Biochemist: The target is a YCII-related domain-containing protein from Alphaproteobacteria: MIQLIYLQPGERMPHLSDDEPWLTVEASADGRFLGSGYGFKPSGEGVLYVSLPESDVSIEAALAAATEWAGEQGVPHIWVRTSPD

The starting minibinder is: SSKYSKKIAIAATELWRLAPSIRGEELRAWVKELGLSEEEVEMLIDFVDFFIEVAEDAGEEELVERLEEIREEVEEILEEVKANN

Predicted complex (target, then binder):
């Protein structure tokens, strides 16, 4: 179960350390919705997530792609910013 | 601790976001402003190689070409960093 947590403008994700996985979907000033994140395989190896251009066209597409990755990596939260800073 | 720091992971996601448009001296300035060590530039190149695989698997041929150009530029920066150490 993946929880979406919506950030207000200027708000940051809480309590991130280098060892904590993270995953975000953020509106960009150019109209894209960019997904990015960092997680860890069971081996401890880091795995970076970046969204594809086809996923950047809408908040719904971006969240669908990010949710799939979160499920694969076991990341419980997606931090979402629906308007650009 | 993880193999990559949060600093490098964040930089890599920003580079992915910039990849379609950033060119030449702007790219070089962007990378140099990060103040990366030789090892950190090598890590950035590893992420660019990962990005190329992601773009290739998605059939994003234009993005692949851009990322290959970015890889060449970052490799040149790596050699400059090595020469100054």
């Amino acid at each position: 179960m993946i929880q979406l947590i919506y950030l207000q403008p200027g708000e940051r994700m809480p309590h991130l350390s280098d060892d904590e996985p993270w995953l975000t979907v953020e509106a960009s000033a150019d109209g894209r919705f960019l997904g990015s994140g960092y997680g860890f395989k069971p081996s401890g190896e880091g795995v970076l997530y970046v969204s594809l251009p086809e996923s950047d066209v809408s908040i719904e597409a971006a969240l669908a792609a990010a949710t799939e990755w979160a499920g694969e990596q076991g990341v419980p939260h997606i931090w979402v910013r629906t308007s650009p800073d | 601790s993880s193999k990559y720091s949060k600093k490098i992971a964040i930089a890599a996601t920003e580079l992915w976001r910039l990849a379609p448009s950033i060119r030449g001296e702007e790219l070089r300035a962007w990378v140099k402003e990060l103040g990366l060590s030789e090892e950190e530039v090598e890590m950035l190149i590893d992420f660019v190689d990962f990005f190329i695989e992601v773009a290739e698997d998605a059939g994003e041929e234009e993005l692949v070409e851009r990322l290959e150009e970015i890889r060449e530029e970052v490799e040149e920066i790596l050699e400059e960093v090595k020469a100054n150490n």

Structural biologist: Every gain, loss or unchanged result here, like every structure, is computed rather than measured.

Biochemist: What happens on swapping the binder's serine 2 to phenylalanine and tryptophan 16 to methionine?

Structural biologist: The design ranks lower, so the parent sequence stays. Ser2 has no steady partner, but Trp16, in helix 1, lies against target Val50 and hydrogen-bonds to the target's Ser51 backbone. Methionine cannot donate that bond, a possible cause, though the new complex cannot be modelled reliably.

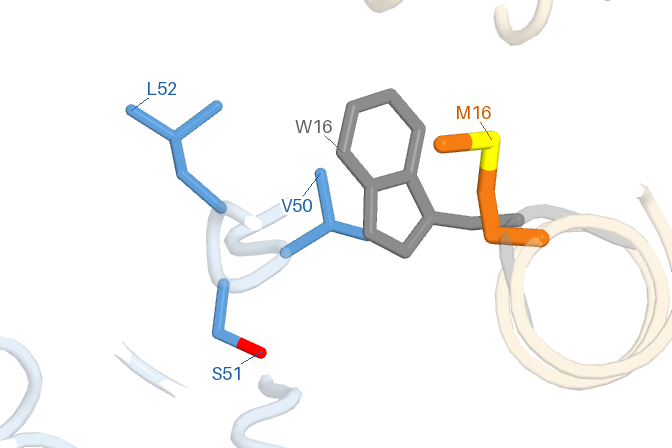
Tryptophan 16 to methionine on the parent's pose, with the old side chain gray, the new one orange, and target Val50, Ser51 and Leu52 blue. These views use one predicted model apiece and draw its polar contacts as dashes; only those that persist from model to model count as bonds in the text.

Biochemist: And serine 2 to alanine, tryptophan 16 to tyrosine and binder glutamate 26 to asparagine?

Structural biologist: A predicted loss. Of the replaced residues, only Trp16 steadily touches the target, so tyrosine may be a poor substitute, but no dependable structure confirms it.

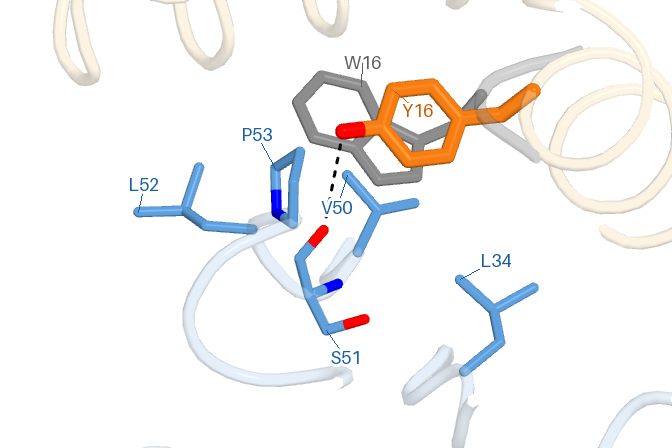
Tryptophan 16 to tyrosine near target Val50, Ser51 and Leu52.

Biochemist: What about tyrosine 4 to glutamine, phenylalanine 51 to leucine and glutamate 62 to aspartate?

Structural biologist: A large predicted gain, making this the parent sequence. Leu51, in helix 3, keeps phenylalanine's contacts with target Leu48 and Val50. Position 4 stops grazing target Tyr38, and position 62 stays off the interface. Binder Ser2, Lys3 and Ser5 now reach target Asp19, Asp18 and Tyr38 respectively, while binder Lys6 leaves Asp18. Helix 1 may sit better, though no single swap can take the credit.

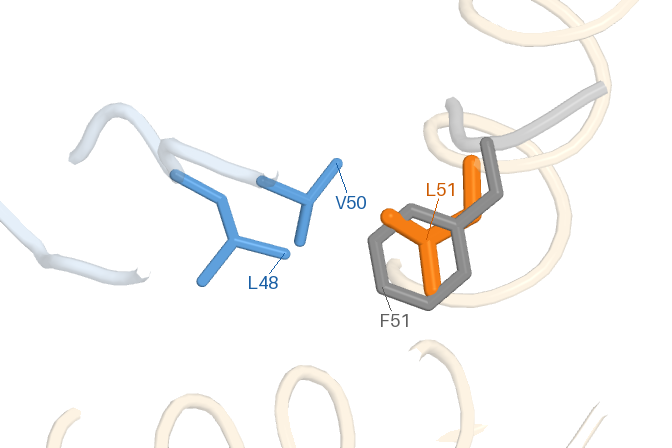
Phenylalanine 51 to leucine beside target Leu48 and Val50.

Biochemist: Tryptophan 16 to phenylalanine, phenylalanine 50 to glutamine and leucine 51 to lysine?

Structural biologist: That ranks far lower. The old side chains together cover target Leu48, Val50 and Leu52. The design's placement is uncertain, but polar and charged groups probably suit this greasy patch badly.

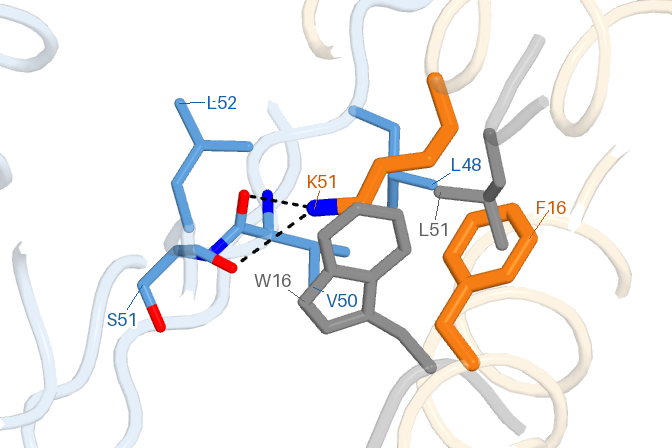
Leucine 51 to lysine and tryptophan 16 to phenylalanine near target Leu48, Val50 and Leu52.

Biochemist: How does arginine 17 to alanine fare?

Structural biologist: It is predicted to be advantageous and is carried forward. Arginine forms a salt bridge with target Glu26, touches target Leu34 and hydrogen-bonds to target Ser36. Alanine keeps only the backbone hydrogen bond to target Arg32, and binder Ser2 loses its bond to target Asp19. Lost contacts do not explain a gain; perhaps confining a long, charged side chain costs more than it returns.

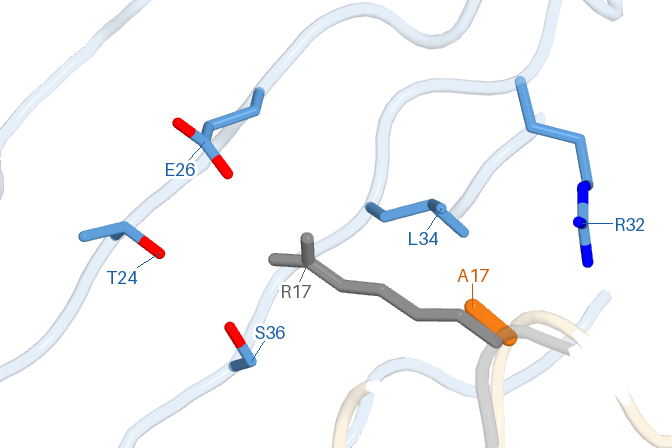
Arginine 17 to alanine near target Glu26, Arg32, Leu34 and Ser36.

Biochemist: Alanine 9 to glycine, threonine 13 to serine and proline 20 to asparagine?

Structural biologist: A large predicted loss, with no trustworthy complex. In the parent sequence, Ala9 meets target Tyr38, Thr13 meets target Ser36, Leu48 and Val50, and Pro20 skims target Arg32. Glycine and serine each remove a methyl group, which may weaken packing, and glycine may also loosen the helix.

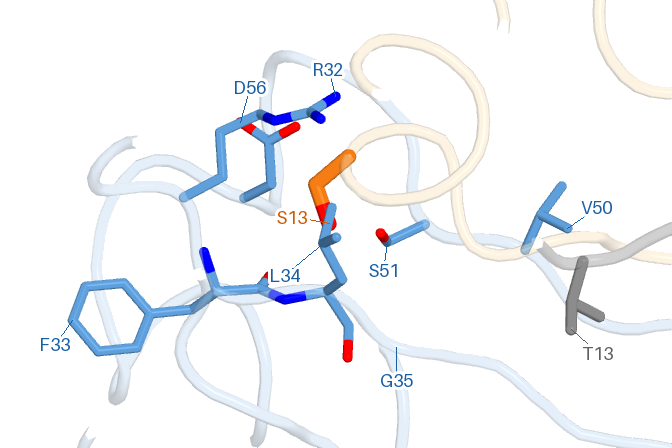
Threonine 13 to serine on the parent's pose, with target Leu34, Val50 and Ser51.

Biochemist: What of alanine 58 to leucine with glutamate 60 to glutamine?

Structural biologist: The pair is predicted to be very damaging. Ala58 in helix 3 rests on target Leu52, and the loop residue Glu60 on target Pro53. Leucine could crowd that spot, but the new geometry is unresolved.

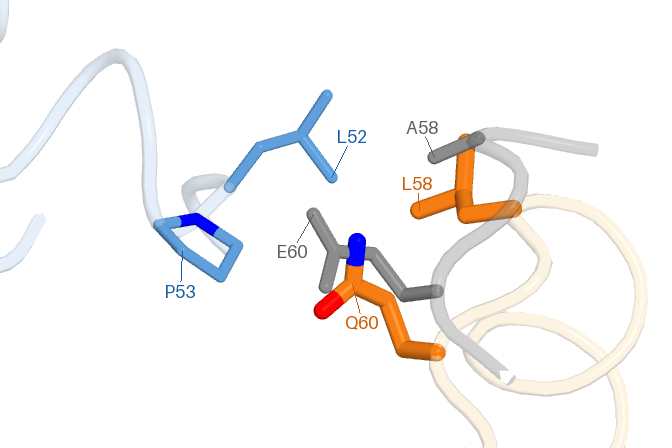
Glutamate 60 to glutamine and alanine 58 to leucine beside target Leu52 and Pro53.

Biochemist: Serine 1 to methionine?

Structural biologist: It ranks lower. Serine at the binder's tip has no lasting contact, whereas methionine reaches target Tyr38 and Phe40. The added packing leaves the loss unexplained.

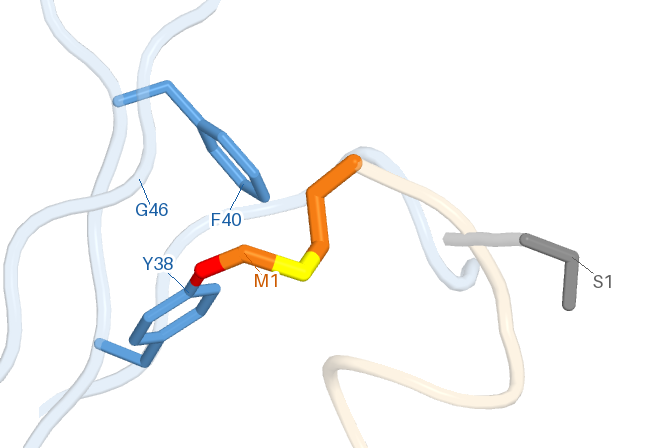
Serine 1 to methionine near target Tyr38 and Phe40, with the old binder laid onto the new pose.

Biochemist: And alanine 9 to methionine with tryptophan 16 to glutamine?

Structural biologist: The predicted loss is large. Ala9 sits against target Tyr38, and Trp16 spans target Val50, Ser51 and Leu52. Crowding at the first site or losing the broad ring at the second could be responsible; no reliable model separates them.

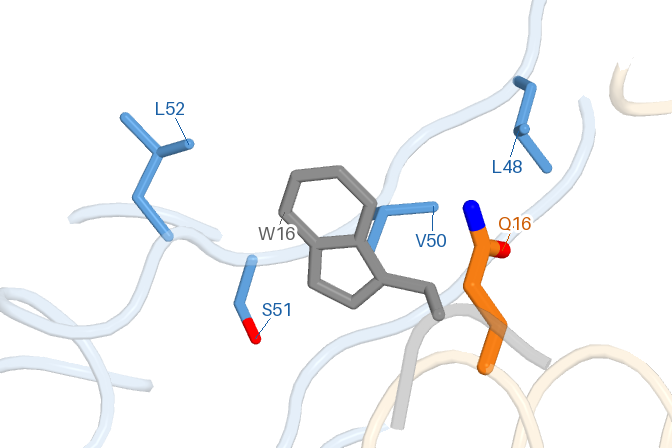
Tryptophan 16 to glutamine near target Val50, Ser51 and Leu52.

Biochemist: Isoleucine 10 to serine and alanine 29 to arginine?

Structural biologist: This design ranks higher and becomes the parent sequence. Isoleucine presses against target Trp22, which serine only brushes, and position 29 in helix 2 has no steady partner either way. Binder Ser5 gains a hydrogen bond to target Tyr38, while binder Lys6 trades its bond to the target backbone at Leu16 for bonds at Ser17 and Glu20. A smaller residue 10 may let helix 1 settle, although Arg29 could contribute.

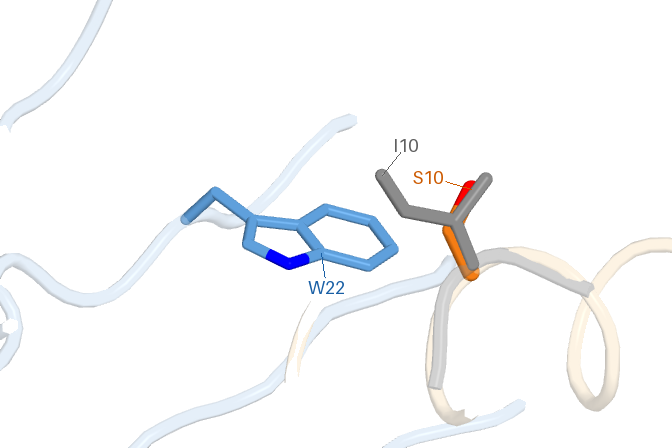
Isoleucine 10 to serine beside target Trp22.

Biochemist: What does serine 5 to histidine do?

Structural biologist: It is predicted to be highly damaging. Serine both nestles against target Tyr38 and hydrogen-bonds to it, while histidine makes only glancing contact. As the sole swap, it suggests that a small hydroxyl fits here much better than a ring.

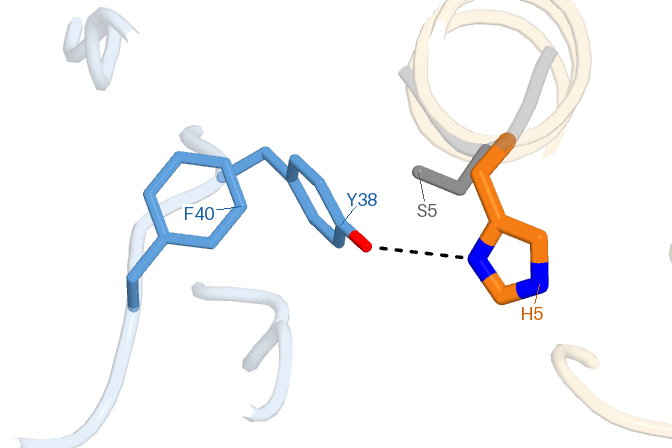
Serine 5 to histidine near target Tyr38 and Phe40.

Biochemist: Alanine 9 to tryptophan and alanine 12 to valine?

Structural biologist: The design ranks far lower and cannot be placed with confidence. Ala9 contacts target Tyr38, and Ala12 just reaches target Leu48. Larger side chains may hold the helix away from these target strands.

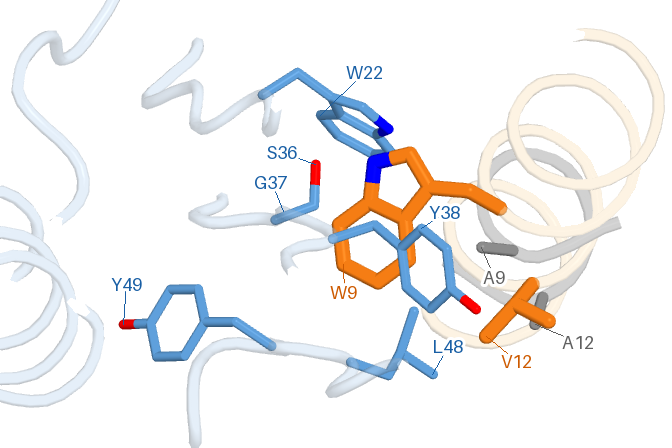
Alanine 9 to tryptophan and alanine 12 to valine on the parent's pose, near target Tyr38 and Leu48.

Biochemist: How about serine 10 to leucine, threonine 13 to valine and phenylalanine 50 to tyrosine?

Structural biologist: Together they give a predicted loss. Leu10 regains packing with target Trp22, Val13 loses target Trp22 and Val50, and Tyr50 still meets target Leu48. Binder Ser5 loses its hydrogen bond, and binder Lys6 its packing against target Asp18 and Tyr38. That would fit bulk at position 10 shifting the helix, without isolating it as the cause.

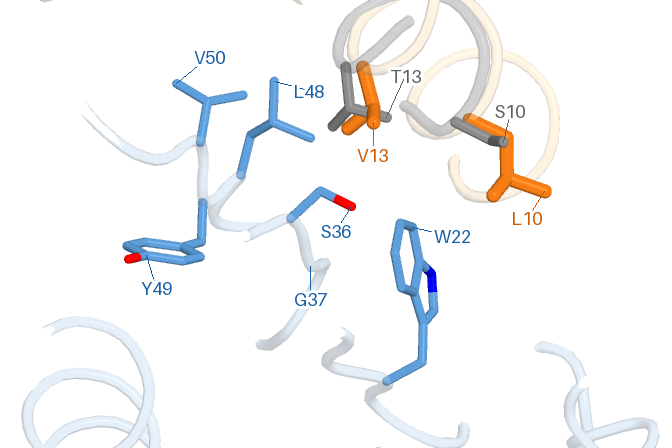
Threonine 13 to valine and serine 10 to leucine near target Trp22, Ser36, Leu48 and Val50.

Biochemist: Lysine 6 to arginine, phenylalanine 47 to alanine and leucine 51 to phenylalanine?

Structural biologist: A large predicted loss. Arginine touches only target Leu16, giving up lysine's backbone hydrogen bonds. Phe47 covers target Tyr38 and Leu48, whereas alanine scarcely reaches the latter. Phe51 keeps leucine's partners, but binder Thr13 slips off target Leu48 and Val50, and binder Ser5 loses its bond. Both contacting helices appear disturbed.

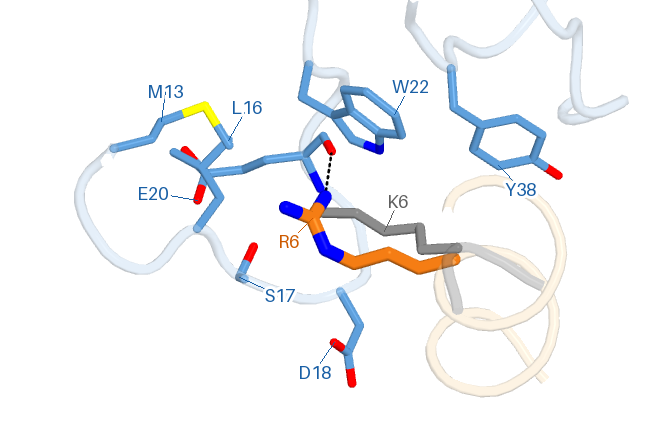
Lysine 6 to arginine near target Leu16, Ser17, Glu20 and Tyr38.

Biochemist: And leucine 51 to methionine?

Structural biologist: That ranks lower. Methionine still contacts target Leu48 and Val50, and binder Trp16 gains packing with target Ser51, but binder Ser5 loses its hydrogen bond and binder Thr13 leaves target Val50. Leucine's compact, branched shape may support helix 1 better than a flexible chain does.

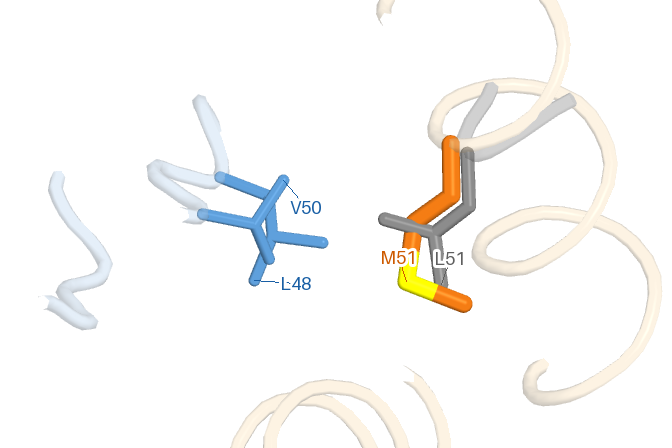
Leucine 51 to methionine beside target Leu48 and Val50.

Biochemist: Serine 10 to threonine, phenylalanine 50 to tyrosine and leucine 51 to phenylalanine?

Structural biologist: These are predicted to be very damaging. Each adds bulk, position 10 beside target Trp22 and the others over the target's Leu48 and Val50 patch. Crowding is plausible, though no convincing complex emerges to show it.

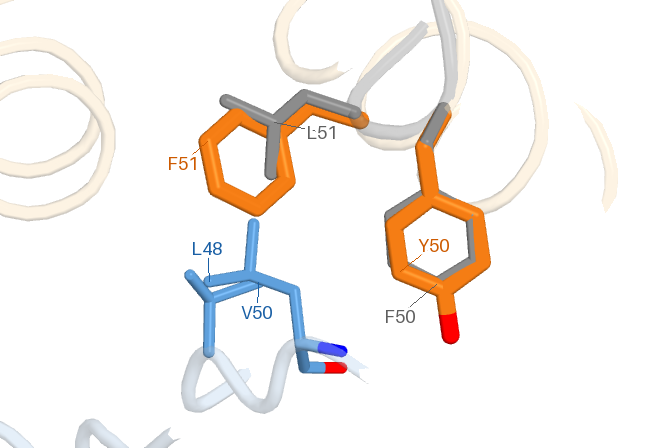
Leucine 51 to phenylalanine and phenylalanine 50 to tyrosine on the parent's pose, with target Leu48 and Val50.

Biochemist: What about lysine 6 to threonine and alanine 9 to phenylalanine?

Structural biologist: The design ranks far lower, and its binding mode is unclear. Threonine is probably too short to reach the target backbone at Ser17 and Glu20 as lysine does, and phenylalanine may collide with target Tyr38 where alanine fits.

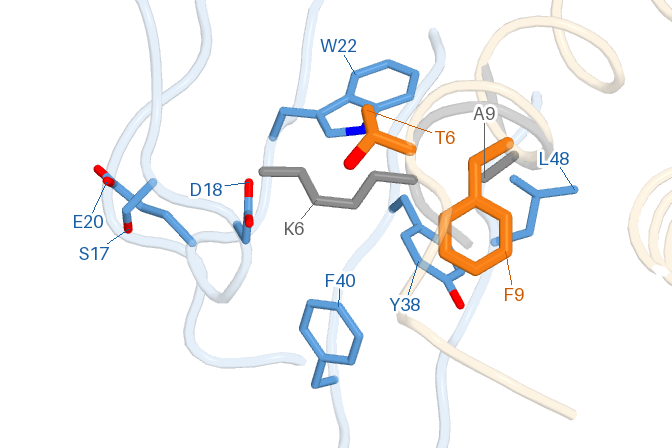
Lysine 6 to threonine and alanine 9 to phenylalanine on the parent's pose, near target Ser17, Glu20 and Tyr38.

Biochemist: Lysine 3 to glutamate, phenylalanine 50 to isoleucine and leucine 51 to proline?

Structural biologist: A large predicted loss, without a dependable structure. Lys3 lies against target Asp18, which could repel glutamate. Phe50 and Leu51 both cover target Leu48; isoleucine removes a ring there, and proline probably disrupts helix 3.

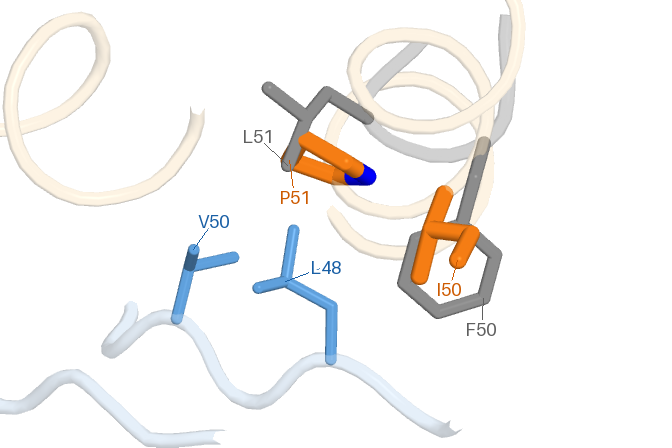
Leucine 51 to proline and phenylalanine 50 to isoleucine beside target Leu48 and Val50.

Biochemist: Which design ranks highest overall?

Structural biologist: The current parent sequence: SSKQSKKIASAATELWALAPSIRGEELRRWVKELGLSEEEVEMLIDFVDFLIEVAEDAGEEDLVERLEEIREEVEEILEEVKANN

It carries tyrosine 4 to glutamine, isoleucine 10 to serine, arginine 17 to alanine, alanine 29 to arginine, phenylalanine 51 to leucine and glutamate 62 to aspartate. It ranks far above the start, with a confidently predicted interface.

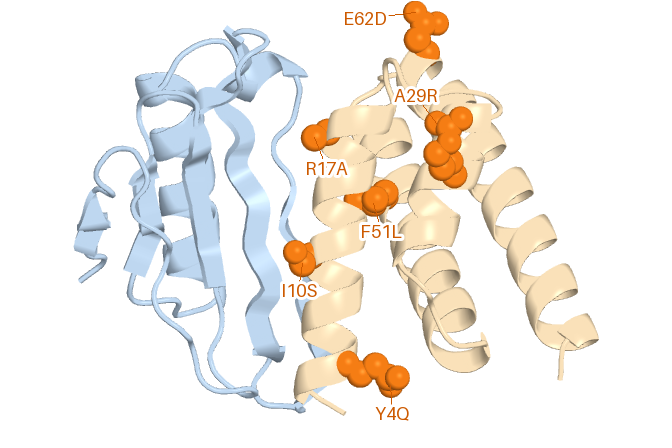
The final complex, with the target pale blue, the binder pale orange and side chains that differ from the start as orange spheres.

Biochemist: So what does this target want from a binder?

Structural biologist: The predictions favor hydrophobic cover for target Leu48, Val50 and Leu52, supplied by binder Thr13, Trp16, Phe47, Phe50, Leu51 and Ala58, with the tryptophan also bonding to the target backbone. Around target Tyr38, they favor a small hydroxyl at binder position 5, alanine at 9, and a lysine at 6 that reaches the nearby target loop. Small residues also appear preferable at binder position 17 and, less certainly, 10.

They disfavor histidine at 5 and methionine at 1 or 51. Combined swaps argue more tentatively against bulk at 9, replacing Trp16, and charge or proline at 51. Overall, the predictions favor a close fit of helices 1 and 3 over simply adding contacts.